Researcher: The binder covers a patch of strands, helices and loops on a DUF4258 domain-containing protein from Candidatus Daviesbacteria. It is a nanobody, numbered sequentially along its chain.

Target: MVIKYTKHVYDKLKLQEIIELKINLKTIAGILKNPNTVDESIEPHQSIGSLSRTLSLSVIWKREDGIIKVITFYPARKGRYESKILRRR

Starting nanobody: QVQLAETGGGLVQPGGARTLSCAASESSISINIMGWYRQAPGKPRELVAEIFDEGFARYGDSLKGRFTISRDNAANTVNLQMNNLAPEDTALYYCNADIFVGGRDYEYWGQGTQVTVSS

The predicted pose of the binder on its target:
Amino acid sequence: MVIKYTKHVYDKLKLQEIIELKINLKTIAGILKNPNTVDESIEPHQSIGSLSRTLSLSVIWKREDGIIKVITFYPARKGRYESKILRRR
Amino acid sequence: QVQLAETGGGLVQPGGARTLSCAASESSISINIMGWYRQAPGKPRELVAEIFDEGFARYGDSLKGRFTISRDNAANTVNLQMNNLAPEDTALYYCNADIFVGGRDYEYWGQGTQVTVSS
């Protein structure tokens, strides 16, 4: 799996709250490899994985020439973004 | 506590254009996703457009490329440019924002602004 990251992702990883949640490139890549939930019905795609007992991490990505490009990510309470996916249907 | 203030609604003729704007009451916070939903009478609320903090946008299926969303992260504002409006676009348009701060996520909605497309 070849993954590229936007400048925005690198900048966001430097934010104090993101560091305190221990979110790094390994966390993001791990979710892309083994997501709890994936929505590829709309681009960019969304993969959601567990961050902790109460939190999930959403990873927003697209395919570009066979490569996964990570656009952004955001933590949330578990269930938050899964509910949003259902509302789009 | 964040408040979202919508502007730009009103009456418009078919084929017309309109820009909706939404401003968050706090410009210093980081907002993950800002967007617009709409609800016509007797129908469920549906996604119109959303835009991530990186600037990439997603649109609802029924818009046929007529709408464009943009945001200004420094001001925490989001705009929806609507072109070639038709009667089926008549709805109450709601601003929406997703925020993660202090270890918690928050979702905020505006009160809605009415767009009415009439002959």
């Amino acid at each position: 799996m070849v993954i590229k990251y936007t400048k925005h992702v690198y900048d966001k990883l430097k934010l104090q709250e993101i560091i305190e949640l221990k979110i790094n490139l390994k966390t993001i890549a791990g979710i892309l490899k083994n997501p709890n939930t994936v929505d590829e019905s709309i681009e960019p795609h969304q993969s959601i994985g567990s961050l902790s007992r109460t939190l999930s991490l959403s990873v927003i990505w697209k395919r570009e020439d066979g490569i996964i490009k990570v656009i952004t990510f955001y933590p949330a309470r578990k269930g938050r973004y899964e509910s949003k996916i259902l509302r789009r249907r | 506590q964040v408040q979202l203030a919508e502007t730009g609604g009103g009456l418009v003729q078919p084929g017309g254009a309109r820009t909706l704007s939404c401003a968050a009451s706090e410009s210093s916070i980081s907002i993950n996703i800002m967007g617009w939903y709409r609800q016509a009478p007797g129908k469920p609320r549906e996604l119109v457009a959303e835009i991530f903090d990186e600037g990439f946008a997603r649109y609802g299926d029924s818009l046929k490329g007529r709408f464009t969303i943009s945001r200004d992260n420094a001001a925490n504002t989001v705009n929806l440019q609507m072109n070639n409006l038709a009667p089926e676009d008549t709805a109450l348009y709601y601003c929406n924002a997703d925020i993660f701060v202090g270890g918690r996520d928050y979702e905020y909605w505006g009160q809605g602004t009415q767009v009415t497309v009439s002959s």

How do they meet?

Modeller: CDR2 lies across the target's H8, P44, I60, I71, T72 and Y74, with CDR1 beside K12 and Y74. CDR3 reaches from the target's E17 to the basic R77, R80 and K84. All structures and binding changes here are computed predictions, not measurements.

Researcher: The starting design is our incumbent. I claim that N96H with V101P binds about as well. True or false?

Modeller: False; it is predicted to bind worse. N96 hydrogen-bonds to target K84, whereas histidine only grazes R80, and binder E107 loses its salt bridge to R87. Position 101 hardly meets the target either way, though proline could constrain the loop.

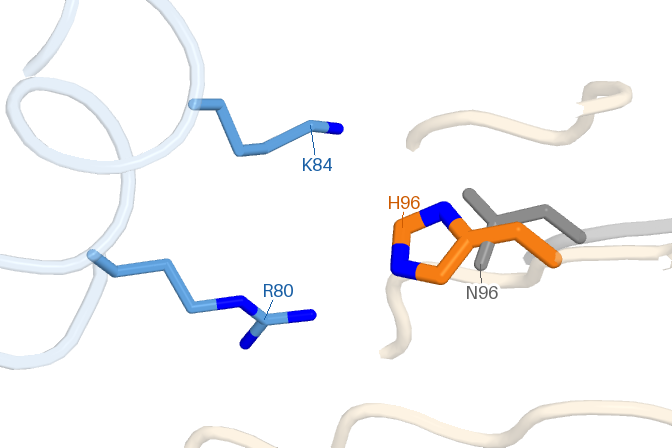
N96H near target R80 and K84, with the old side chain gray, the new one orange and target residues blue. Dashes in these pictures mark polar contacts in a single prediction; the text goes by what most predictions agree on, which may be fewer bonds.

Researcher: True or false: F100Y with G103I strengthens binding.

Modeller: False; predicted binding weakens. Tyrosine gives up phenylalanine's contacts with target L55 and A76, and the backbone hydrogen bonds from binder positions 102 and 103 to E17 disappear. The loop tip may need glycine's flexibility, or the hydroxyl may fit poorly.

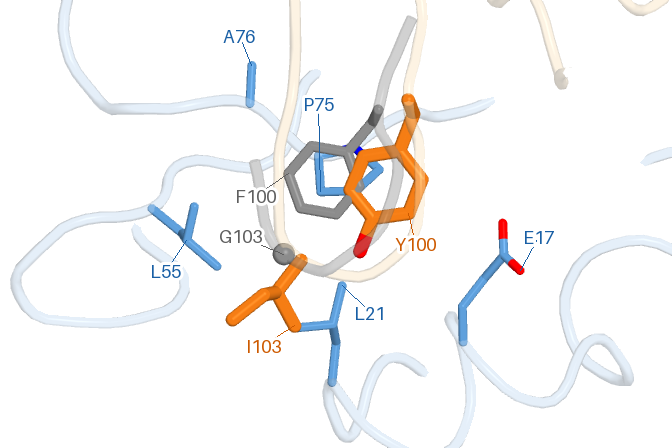
F100Y and G103I with target E17, L21, L55, P75 and A76.

Researcher: Does E54Y with R58F improve recognition?

Modeller: No, predicted recognition is far worse. E54 rests against target H8 and I71, while R58 lies along I42 to P44 and hydrogen-bonds to the backbone. The aromatic variant cannot be placed reliably, so its contacts offer no explanation.

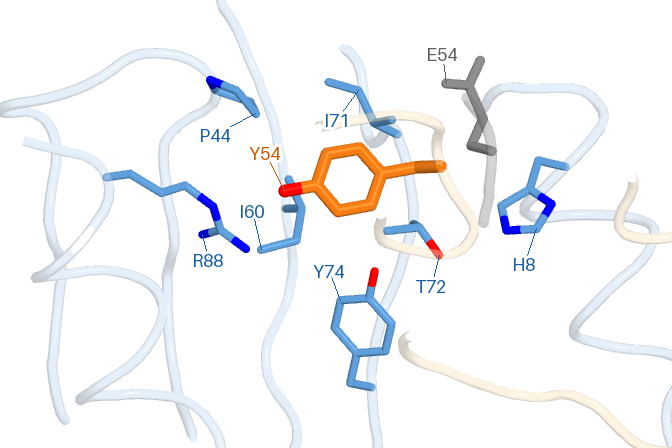
E54Y near target H8, I71 and T72.

Researcher: Would F52Y with F56V bind about as well as the incumbent?

Modeller: No, it is predicted to bind better, and becomes the incumbent. Tyrosine keeps target I60, T72 and Y74 but leaves P44. Valine keeps P44 and I71 but leaves K62, and binder R58 loses its backbone hydrogen bond. These losses do not explain the gain.

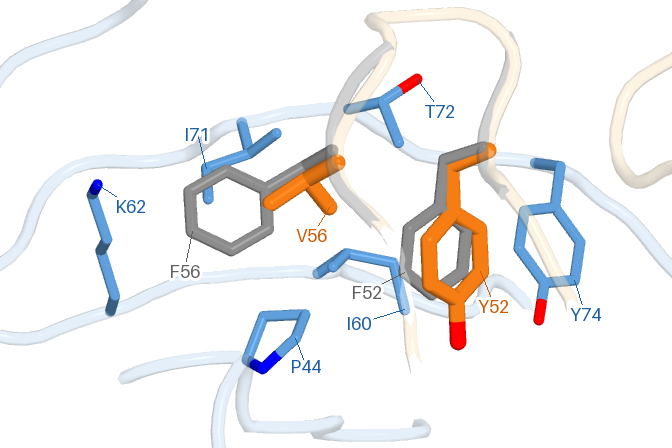
F52Y and F56V with target P44, I60, K62, I71, T72 and Y74.

Researcher: True or false: V56I with A57E strengthens binding.

Modeller: False; modelled binding is much weaker. Isoleucine touches the same target residues as valine, but glutamate puts a negative charge near target E43, which may be unfavorable. Binder R58 regains its backbone bond, while N32 and D53 lose hydrogen bonds to K12 and T72.

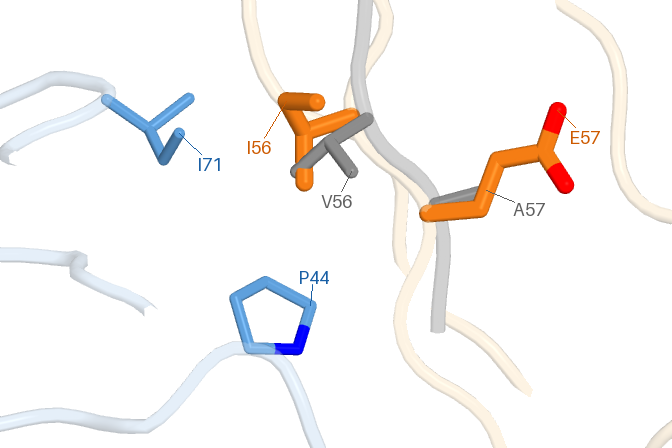
V56I and A57E beside target P44 and I71.

Researcher: Does Y52H with D98T improve recognition?

Modeller: No, it is predicted to be far worse, with no dependable binding arrangement. Y52 covers target I60, T72 and Y74, and D98 pairs with R80 and hydrogen-bonds to Y81. Shrinking that ring and removing that charge could each contribute.

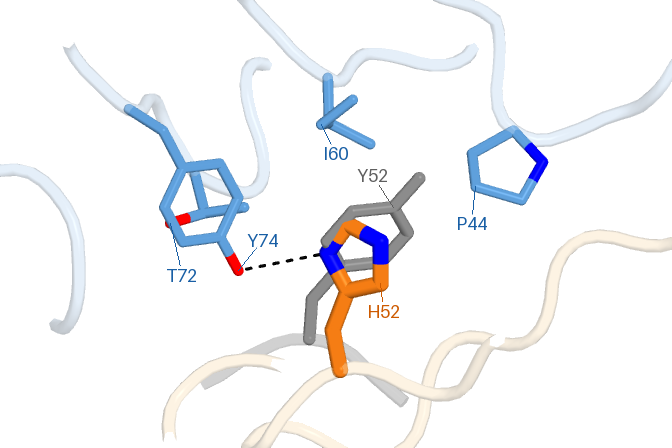
Y52H with target P44, I60, T72 and Y74.

Researcher: I claim E54S, V56E and V101T together leave binding about equal.

Modeller: False; predicted binding improves, and this is the new incumbent. Serine keeps target H8 and I71 with less bulk. E56 trades P44 for a salt bridge to K62, and binder Y52 picks up P44. T101 remains peripheral. The new charge pair plausibly helps, but this step does not isolate it.

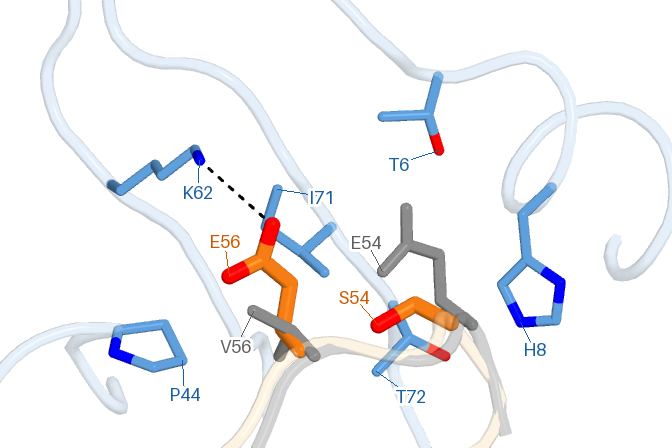
E54S and V56E with target H8, P44, K62 and I71.

Researcher: True or false: N32L, Y52R and D105W strengthen binding.

Modeller: False; binding is predicted to be much weaker, and the complex is uncertain. Leucine cannot make N32's hydrogen bond to target K12, nor tryptophan D105's salt bridges to R77 and R80. Arginine also brings charge to the largely nonpolar surface beneath Y52.

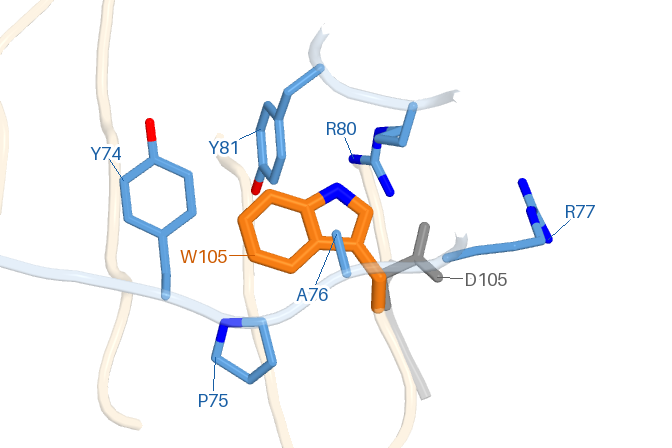
D105W, laid onto the earlier design's pose, near target A76, R77 and R80.

Researcher: Does D53S with D98E improve recognition?

Modeller: No, predicted recognition falls sharply, and no trustworthy pose emerges. D53 hydrogen-bonds to target H8 and T72 and pairs with K12, a network serine probably cannot sustain. Glutamate preserves the charge D98 offers R80 and K84, but its length may alter the fit.

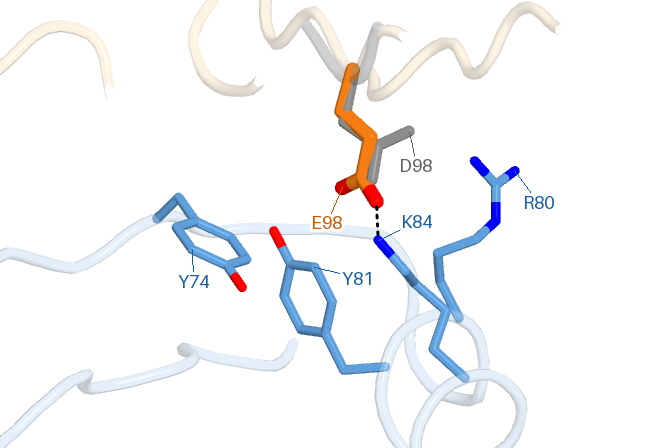
D98E near target R80, Y81 and K84.

Researcher: Are I33D, D98G and Y106L together about equal to the incumbent?

Modeller: No, they are predicted to be far worse. D33 bonds to target Y81 and K84, but gives up isoleucine's nonpolar contact with Y74 and Y81. Glycine loses D98's salt bridges, and position 106 loses its backbone bond to R80. The relocated acid apparently cannot compensate.

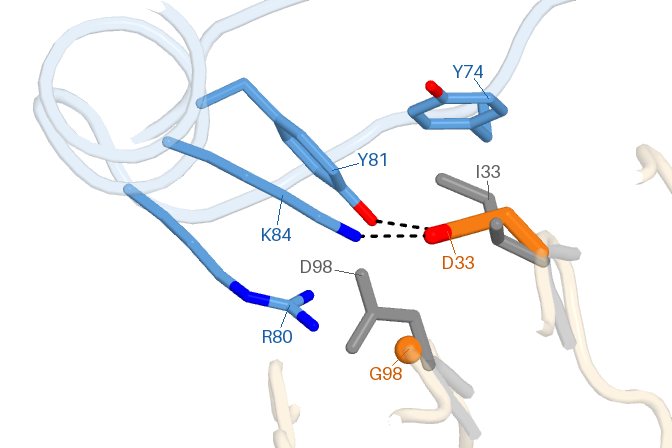
I33D and D98G with target Y74, R80, Y81 and K84.

Researcher: True or false: I33T with D98Q strengthens binding.

Modeller: False; computed binding weakens. Threonine only brushes target Y74, where isoleucine leans on both tyrosines. Glutamine hydrogen-bonds to Y81 but has no charge to pair with R80 and K84.

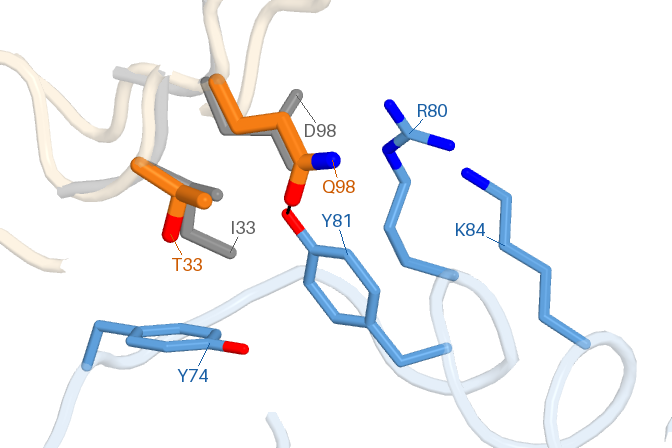
D98Q and I33T with target Y74, R80, Y81 and K84.

Researcher: Do I33L, R58I and D98S improve recognition?

Modeller: No; predicted recognition is about the same, so the incumbent stays. L33 shifts from the target tyrosines to K84, I58 keeps only I42, and S98 replaces salt bridges with a hydrogen bond to K84. New hydrogen bonds from binder Y37 and Y52 to R87 and R88 may offset the losses. Neither R58 nor D98 appears indispensable.

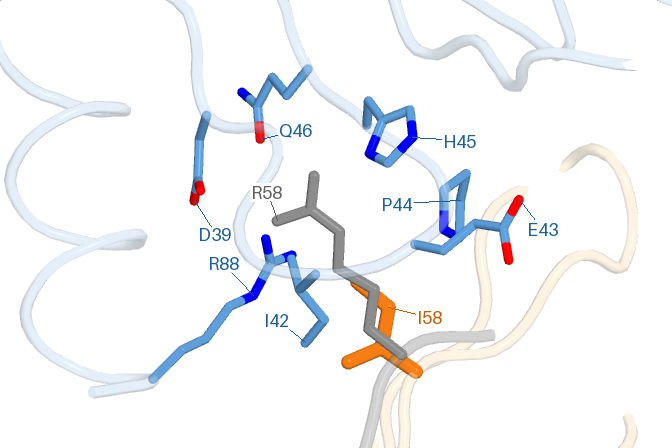
R58I near target D39, I42, P44 and R88.

Researcher: I claim Y52F, S54F and G102R leave binding about equal.

Modeller: False; it is predicted to be much weaker. F54 adds contact with target T6, but position 52 loses P44 and T72, perhaps because the new ring displaces CDR2. R102 keeps the backbone bond to E17, while binder N32 and D105 lose their links to K12 and R77.

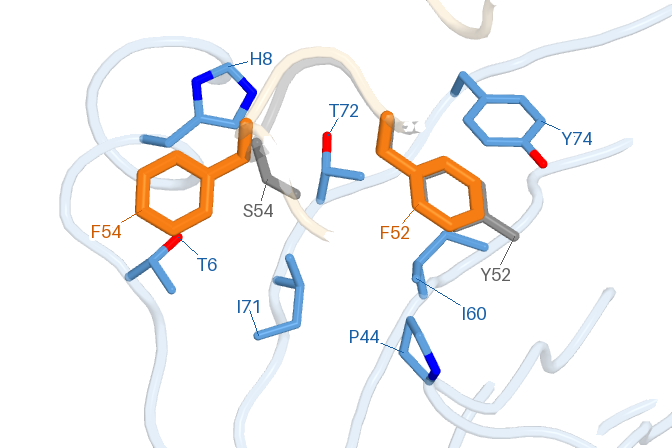
Y52F and S54F with target T6, H8, P44, I60, I71, T72 and Y74.

Researcher: True or false: F100T with Y106F strengthens binding.

Modeller: False; predicted binding drops greatly. F100 spans target E17, L21, L55, P75 and A76. Threonine reaches only P75, and its hydrogen bond there seems a poor exchange for that coverage. Position 106 also loses its backbone bond to R80.

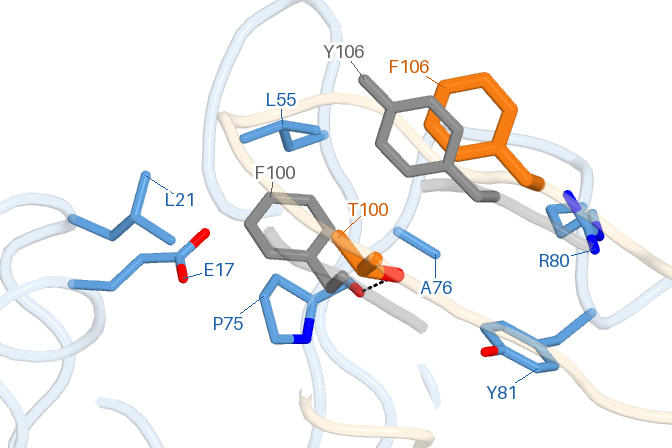
F100T and Y106F with target L21, L55, P75, A76 and R80.

Researcher: Does S30R with Y52F improve recognition?

Modeller: Yes, predicted recognition improves, giving a new incumbent. S30 has no stable contact, whereas arginine reaches target L15, despite the nearby positive K12. F52 keeps all of tyrosine's partners, so the hydroxyl looks unnecessary. Either substitution could supply the gain. Since Y52F also appears in a much weaker variant, its companions there are the likelier problem.

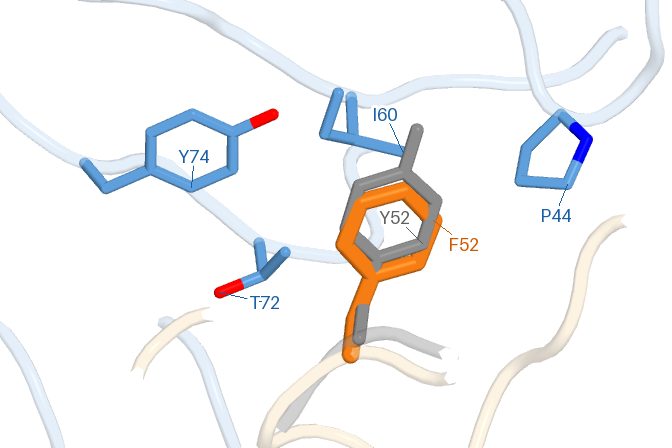
Y52F with target P44, I60, T72 and Y74.

Researcher: Would D53S, S54Y and R58N bind about as well?

Modeller: No, far worse in the prediction. The binder shifts, and none of these positions holds a lasting contact. D53's network with target H8, K12 and T72 goes, as do S54's contacts and R58's hydrogen bonds to P44 and Q46.

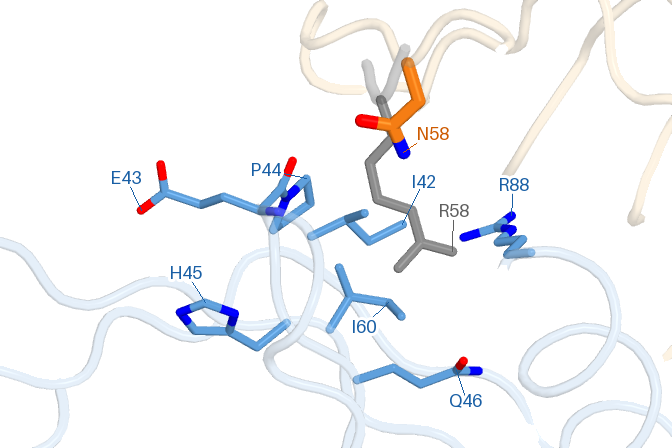
R58N near target I42, E43, P44 and Q46.

Researcher: True or false: I33V with S54N strengthens binding.

Modeller: False; modelled binding weakens. The shorter valine keeps target Y74 but loses Y81, and asparagine keeps H8 but loses I71. Added contacts from binder F100 to E17 and L21 apparently do not make up the difference.

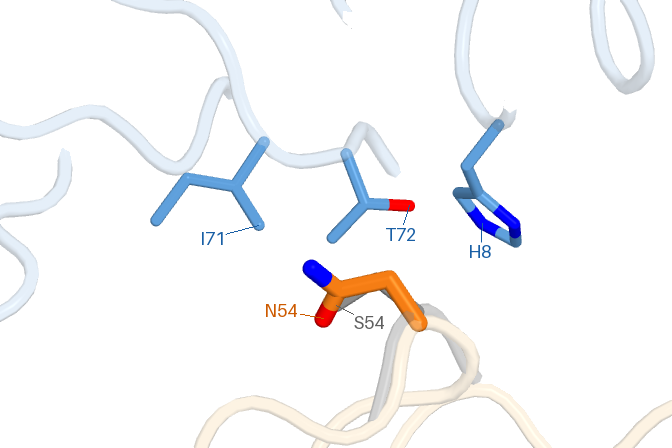
S54N with target H8, I71 and T72.

Researcher: Do D53I, A57S and R58M improve recognition?

Modeller: No, predicted recognition is far worse, with the binder's placement unresolved. A57 hardly touches the target, but isoleucine and methionine remove the polar groups of D53 and R58. Since an earlier variant tolerates losing R58, D53 is the stronger suspect.

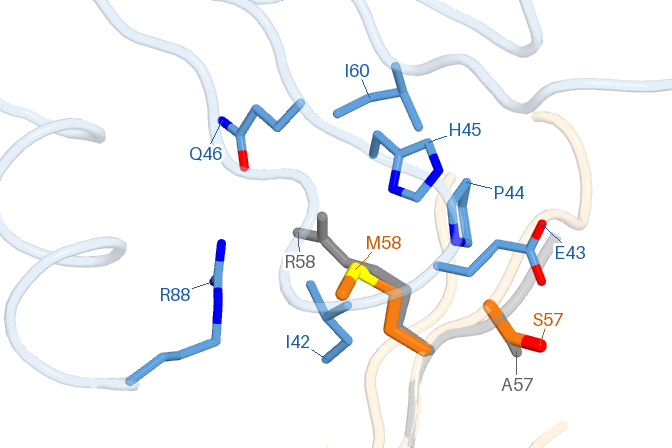
R58M and A57S, laid onto the earlier design's pose, near target E43, P44 and Q46.

Researcher: I claim I33L with F52L binds about as well as the incumbent.

Modeller: False; it is predicted to bind worse. L33 keeps both target tyrosines, but L52 holds only I60 and T72, losing P44 and Y74. A flat ring probably spans this surface better. Binder E107 also loses its salt bridge to K84.

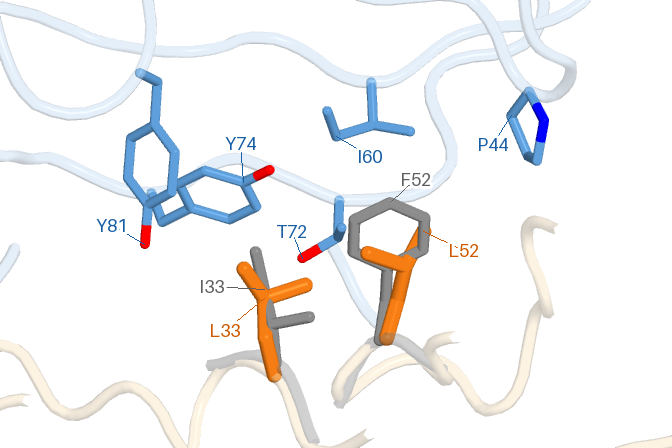
F52L and I33L with target P44, I60, T72, Y74 and Y81.

Researcher: Which design comes out best overall?

Modeller: The incumbent carrying S30R, E54S, F56E and V101T, with position 52 back at phenylalanine. It is predicted to bind far better than the start, with a confidently modelled interface.

Final nanobody: QVQLAETGGGLVQPGGARTLSCAASESSIRINIMGWYRQAPGKPRELVAEIFDSGEARYGDSLKGRFTISRDNAANTVNLQMNNLAPEDTALYYCNADIFTGGRDYEYWGQGTQVTVSS

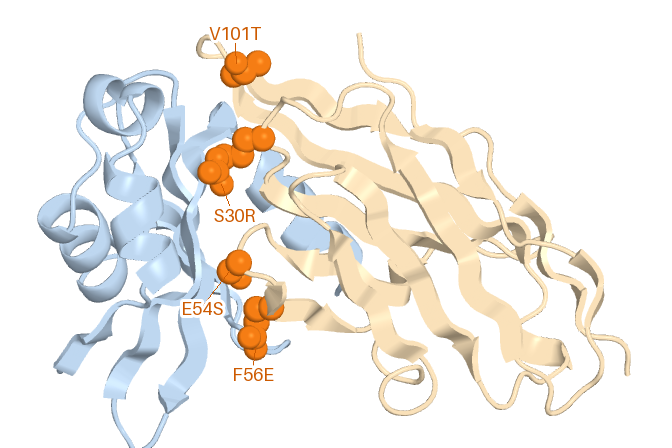
The final complex, with the target pale blue, the binder pale orange and side chains that differ from the start as orange spheres.

Researcher: What does this target want from a binder?

Modeller: Every step combines substitutions, so individual preferences are inferences. The predictions favor phenylalanine or tyrosine at binder position 52, over target P44, I60, T72 and Y74, and phenylalanine at 100, against L55, P75 and A76. They favor isoleucine at 33 against Y74 and Y81, with N32 bonding to K12 and R30 reaching L15.

In CDR2, they favor D53 for its network with target H8, K12 and T72, a small serine at 54 and glutamate at 56 facing K62. In CDR3, the acidic D98, D105 and E107 complement the basic surface around R80 and K84, while the G102 backbone meets E17. R58 and D98 are well connected, though replaceable in one combination.

The predictions argue against replacing D53, putting aromatics at 54, shrinking the rings at 52 or 100, or making position 33 polar. A new hydrogen bond or salt bridge is a doubtful bargain when it costs established contacts.